Side-chain preferences of an antibody Fv at a glycosyltransferase surface

A loop tryptophan, with its broad indole ring, is the most distinctive residue of the site considered here on a glycosyltransferase from Ligilactobacillus salivarius. A phenylalanine follows in the same loop, and neighbouring loops and helices complete the surface. The binder is an antibody Fv. All structures and effects described below are predictions from modelling, and none has been tested by experiment.

Target sequence (possibly a single domain of the enzyme): MLPGIGEKDKLLCIIGSLTEQKNYFFMLEVMENLPDNYHLLCLGEGPLKQEIMNKIQQKKLQKKVHLLGFRKDVARVLKTIDVLVIPSLWEGFGLIAVEAMASQTPVIVSDVPGLAEVVGEAGVKCSVNDVEKFVQAIKKVVSDSEYSHKLTKLSEKQASKYDIRKMTENYLRLYKHLLE

Starting Fv: VH: DVQLQESGPSLVKPSQTLSLTCSVTGDSITRDNWSWIRKFPGNRLEYMGYVNPFGQAGYNPSLKSRISITRDTSKNQYYLDLNSVTTEDTATYYCANPNYGYWGQGTLVTVSA VL: DIVLTQSPATLSVTPGNSVSLSCRASQSIGSFLHWYQQKSHESPRLLIKFANRLESGIPSRFSGSGSGTDFTLSINSVETEDFGMYFCQQLRTLITTFGGGTKLEIK

Numbering runs sequentially along each chain and follows no antibody scheme. Binder residues are labelled heavy-chain or light-chain. In the starting model, heavy-chain CDR-H2 lies against the target's Phe93, Leu95, Tyr162 and Met167, while CDR-H1 meets the helix bearing Arg173, Leu174 and His177. CDR-H3 and CDR-L2 share the target's Trp90, and CDR-L1 and CDR-L3 cover the stretch from Val112 to Glu117. Each variant is made from, and compared with, the best design so far, called the incumbent.

1. Once heavy-chain Ser28Asp is made, the binder is predicted to grip the target about as tightly as the incumbent does. The CDR-H1 serine only grazes the target's Arg173. An aspartate could in principle pair with that arginine, but it forms no lasting contact. Elsewhere, heavy-chain Tyr100 leaves the target's Trp90 and light-chain Leu94 leaves its Gly114, at no evident cost. The starting design remains the incumbent.

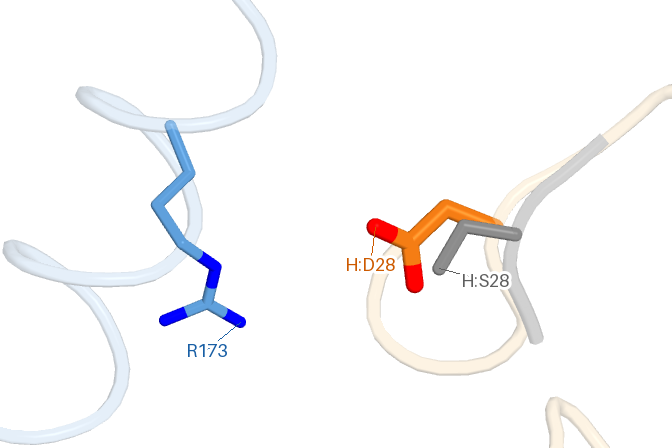
Heavy-chain Ser28Asp and the target's Arg173, with the old side chain in gray, the new one in orange and target residues in blue. Throughout, dashed lines are the polar contacts of just the one model drawn; only those that persist from model to model count as bonds in the text.

2. The heavy-chain Asp27Tyr variant's affinity is estimated to be close to that of the incumbent. Neither residue at this CDR-H1 position keeps a steady hold on the target, and the only addition is a contact between heavy-chain Tyr100 and the target's Gly92. A large ring presumably offers little where it has no surface to rest against. The mutation is not retained.

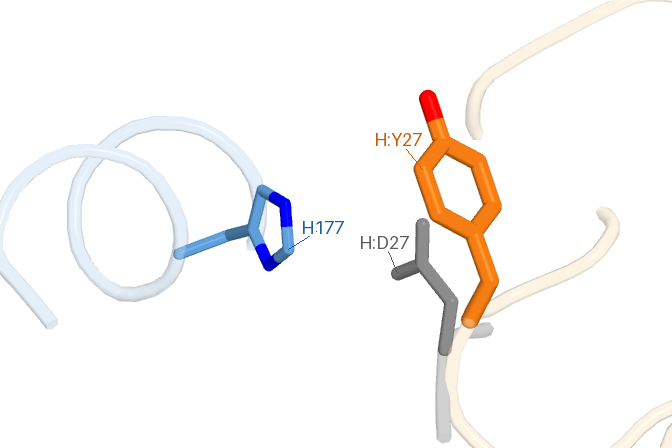
Heavy-chain Asp27Tyr, shown with the target's His177.

3. Heavy-chain Pro98Asn is predicted to be an improvement on the incumbent. This CDR-H3 position has no persistent target contact before or after, but its surroundings change. Heavy-chain Asn99 gains a hydrogen bond to the backbone of the target's Glu91, and light-chain Arg53 settles against its Trp90, while the heavy-chain Tyr100 contact with Trp90 and the light-chain Leu94 contact with Gly114 lapse. Proline restricts the backbone, so its removal may let the loop sit more favourably, although the contacts do not establish this. The variant becomes the incumbent.

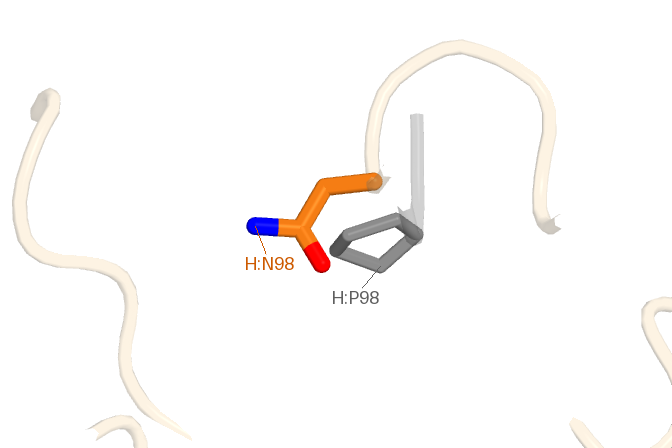
Heavy-chain Pro98Asn, with no target residue near enough to be drawn.

4. With light-chain Phe32Tyr, the binder is expected to hold the target about as firmly as the incumbent does. The CDR-L1 phenylalanine rests on the target's Val112 and Pro113. Tyrosine preserves both contacts and adds a hydrogen bond to the backbone of the target's Leu89. That bond may merely repay the cost of taking the hydroxyl out of water. Phenylalanine stays.

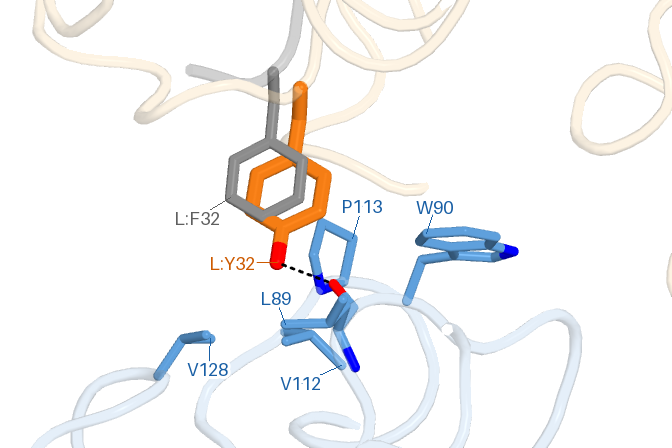
Light-chain Phe32Tyr among the target's Leu89, Trp90, Val112, Pro113 and Val128.

5. The affinity of the heavy-chain Asn52Asp variant is estimated to be far lower than the incumbent's. Both side chains lie against the target's Phe93 from CDR-H2, and they are nearly identical in shape. The likely difficulty is charge, since a carboxylate is costly to dehydrate and an aromatic ring gives it little in return. Heavy-chain Arg31 gains a contact with the target's His177, but heavy-chain Asp32, Gln56 and Asn99 lose theirs with Gly92, Tyr162 and Glu91, respectively. The mutation is discarded.

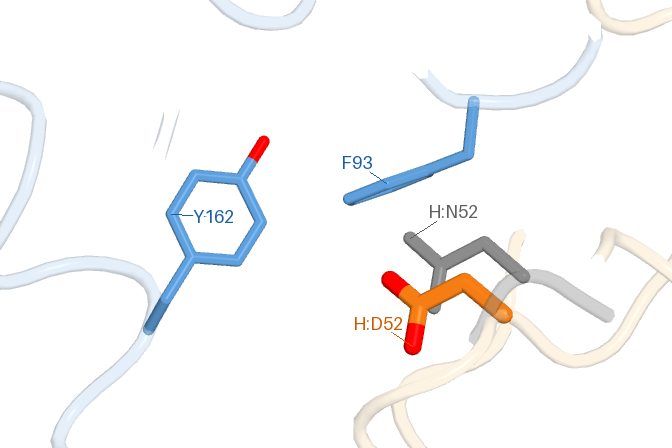
Heavy-chain Asn52Asp beside the target's Phe93 and Tyr162.

6. For light-chain Arg92Ala, the prediction is essentially no change from the incumbent. In CDR-L3, the arginine forms a salt bridge with the target's Asp111 and leans on its Pro113, whereas alanine merely brushes the proline. The hydrogen bond from heavy-chain Asn99 to the target's Glu91 also disappears. These interactions seem to contribute little on balance, as is common for polar pairs that compete with water. The incumbent keeps its arginine.

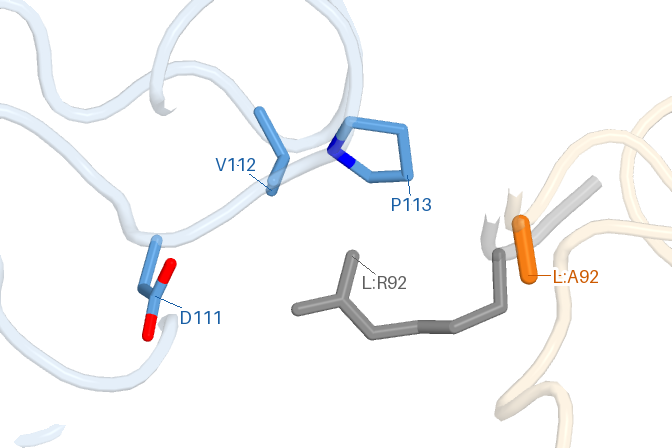
Light-chain Arg92Ala with the target's Asp111, Val112 and Pro113.

7. Once heavy-chain Phe54Asp is made, the binder is predicted to grip the target far more loosely than the incumbent does. This CDR-H2 phenylalanine nestles among the target's Phe93, Leu95, Val98, Tyr162 and Met167, a largely nonpolar pocket well suited to an aromatic ring. The variant cannot be placed on the target with confidence, so its contacts are unknown. Aspartate would plausibly both underfill the pocket and bring a charge into it. Phenylalanine is retained.

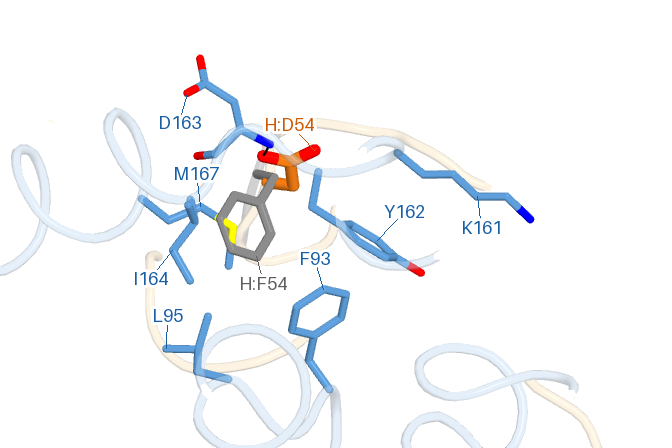
Heavy-chain Phe54Asp amid the target's Phe93, Leu95, Lys161, Tyr162, Asp163, Ile164 and Met167.

8. The light-chain Arg53His variant's affinity is estimated to be lower than that of the incumbent. From CDR-L2, arginine makes a salt bridge with the target's Glu20 and lies along its Trp90. Histidine, shorter and mostly uncharged at neutral pH, keeps only a marginal contact with the glutamate. The position appears to need reach and positive charge, although this mutation cannot separate the roles of the two lost interactions. Arginine stays.

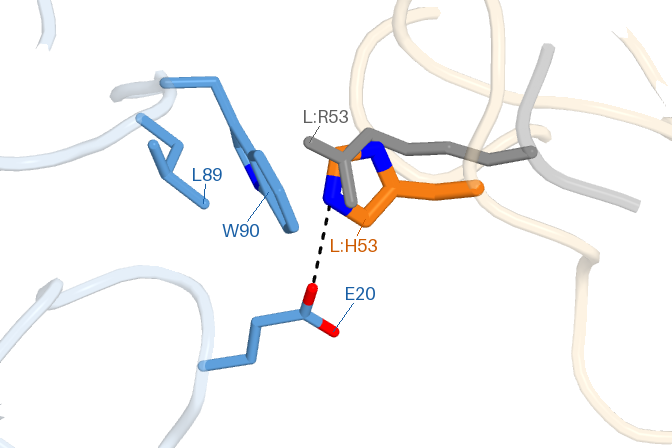
Light-chain Arg53His near the target's Glu20, Leu89 and Trp90.

9. Light-chain Phe32Ile is predicted to be a large regression from the incumbent. Isoleucine still reaches the target's Pro113 but no longer its Val112. Heavy-chain Asp32, Gln56 and Asn99 also lose their contacts with the target's Gly92, Tyr162 and Glu91, which suggests a wider disturbance. Since tyrosine is tolerated here, the position seems to call for a flat aromatic ring, which a branched aliphatic group cannot imitate. The incumbent is unchanged.

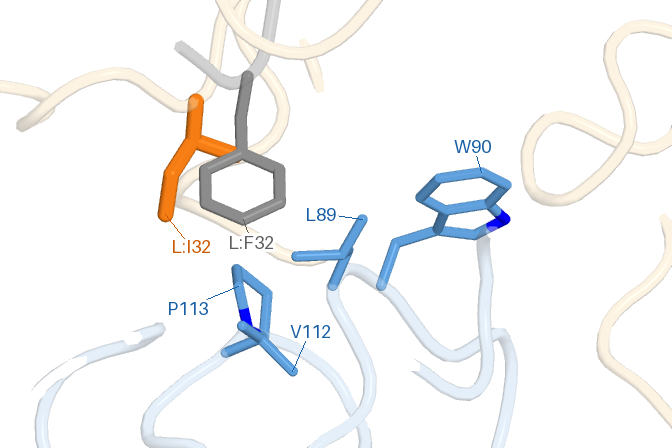
Light-chain Phe32Ile with the target's Leu89, Trp90, Val112 and Pro113.

10. With heavy-chain Tyr100Glu, the modelled grip on the target is about as tight as the incumbent's. In the incumbent this CDR-H3 tyrosine only skims the target's Gln21, and glutamate is similarly tenuous against its Trp90. Heavy-chain Thr30 gains a hydrogen bond to the target's Asn170, and heavy-chain Arg31 a contact with its Leu174, without net benefit. The new charge is probably tolerated because the position is peripheral. The mutation is not carried forward.

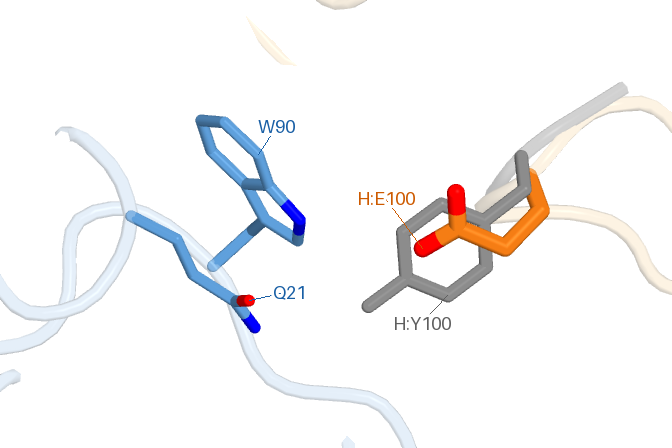
Heavy-chain Tyr100Glu near the target's Gln21 and Trp90.

11. The affinity of the light-chain Phe50Leu variant is estimated to be near that of the incumbent. The CDR-L2 phenylalanine sits against the target's Trp90, and leucine keeps that contact while adding Leu89. Heavy-chain Asn99 trades its bond to the target's Glu91 for hydrogen bonds to Trp90 and a contact with Gly92. Meanwhile light-chain Arg53 leaves Trp90, and light-chain Arg92 loses its salt bridge to the target's Asp111. Nonpolar bulk apparently suffices at this position, though gains and losses may also cancel. Phenylalanine remains.

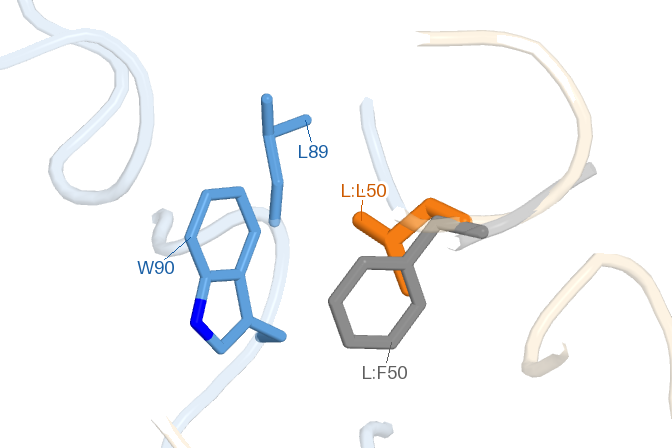
Light-chain Phe50Leu beside the target's Leu89 and Trp90.

12. For heavy-chain Asn99Ile, the prediction is an improvement on the incumbent. This CDR-H3 position gives up its hydrogen bond to the backbone of the target's Glu91 and now only lightly touches Trp90, Glu91 and Gly92. Heavy-chain Gln56 also loses contact with the target's Tyr162. The contacts do not explain the gain, though isoleucine may be easier to shield from water or may steady the loop. The variant, which retains heavy-chain Pro98Asn, becomes the incumbent.

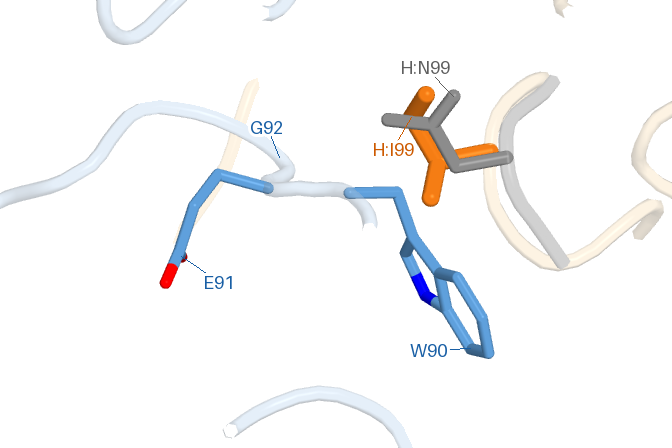
Heavy-chain Asn99Ile alongside the target's Trp90, Glu91 and Gly92.

13. Once heavy-chain Arg31Tyr is made, the binder is predicted to grip the target more tightly than the incumbent does. In the incumbent, this CDR-H1 arginine makes only glancing contact with the target's Leu95. Tyrosine fits against the target's Leu95, Met167, Arg173, Leu174 and His177, while heavy-chain Asp32 withdraws from Gly92. The ring probably gains by covering nonpolar surface, and removing a positive charge near the target's Arg173 may also help. The variant becomes the incumbent.

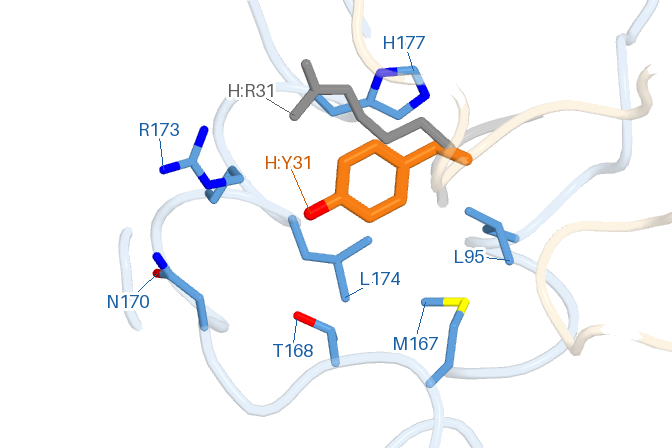
Heavy-chain Arg31Tyr among the target's Leu95, Met167, Thr168, Asn170, Arg173, Leu174 and His177.

14. The heavy-chain Pro53Asp variant's affinity is estimated to be far lower than that of the incumbent. The CDR-H2 proline presses against the target's Phe93 and Leu95. Modelling finds no reliable binding position for the variant, so any explanation is tentative. Aspartate would set a charge against nonpolar side chains and remove a ring that may hold the loop in shape. Proline is retained.

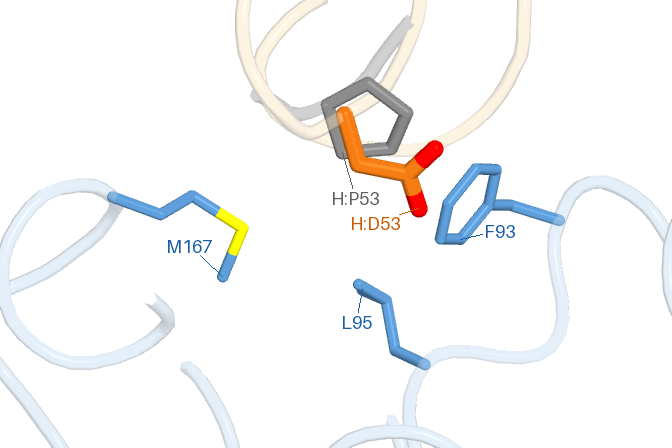
Heavy-chain Pro53Asp, with the variant laid onto the earlier design's pose, beside the target's Phe93, Leu95 and Met167.

The best design overall carries heavy-chain Arg31Tyr/Pro98Asn/Asn99Ile and an unaltered light chain. It is predicted to bind far better than the starting Fv, and its interface is modelled with confidence.

Final Fv: VH: DVQLQESGPSLVKPSQTLSLTCSVTGDSITYDNWSWIRKFPGNRLEYMGYVNPFGQAGYNPSLKSRISITRDTSKNQYYLDLNSVTTEDTATYYCANNIYGYWGQGTLVTVSA VL: DIVLTQSPATLSVTPGNSVSLSCRASQSIGSFLHWYQQKSHESPRLLIKFANRLESGIPSRFSGSGSGTDFTLSINSVETEDFGMYFCQQLRTLITTFGGGTKLEIK

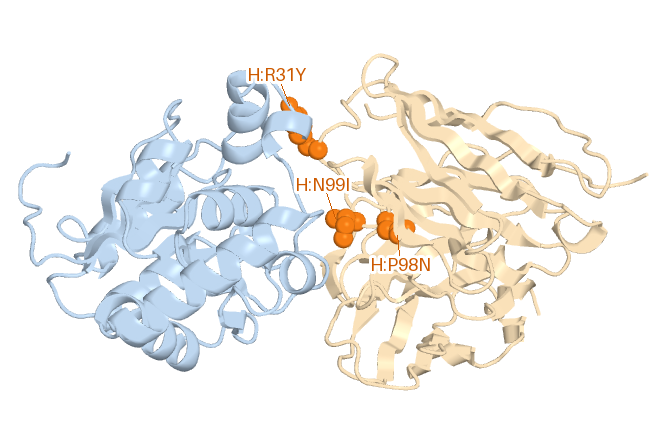
The whole final complex, with the target in pale blue, the binder in pale orange and side chains that differ from the start as orange spheres.

The predictions favour a binder that covers the target's nonpolar patch around Phe93, Leu95 and Met167 with uncharged side chains: heavy-chain Asn52, Pro53 and Phe54, joined by Tyr31, which extends to the neighbouring helix. On the light chain, they favour an aromatic ring at position 32 over the target's Val112 and Pro113, phenylalanine or leucine at 50 against its Trp90, and arginine at 53 to reach its Glu20. Heavy-chain Asn98 and Ile99 are also preferred, perhaps through loop shape. Heavy-chain positions 27, 28 and 100 and light-chain position 92 are indifferent to the substitutions tried, and an extra hydrogen bond does not by itself improve predicted affinity. The changes to avoid are aspartate at heavy-chain 52, 53 or 54, isoleucine at light-chain 32 and histidine at light-chain 53.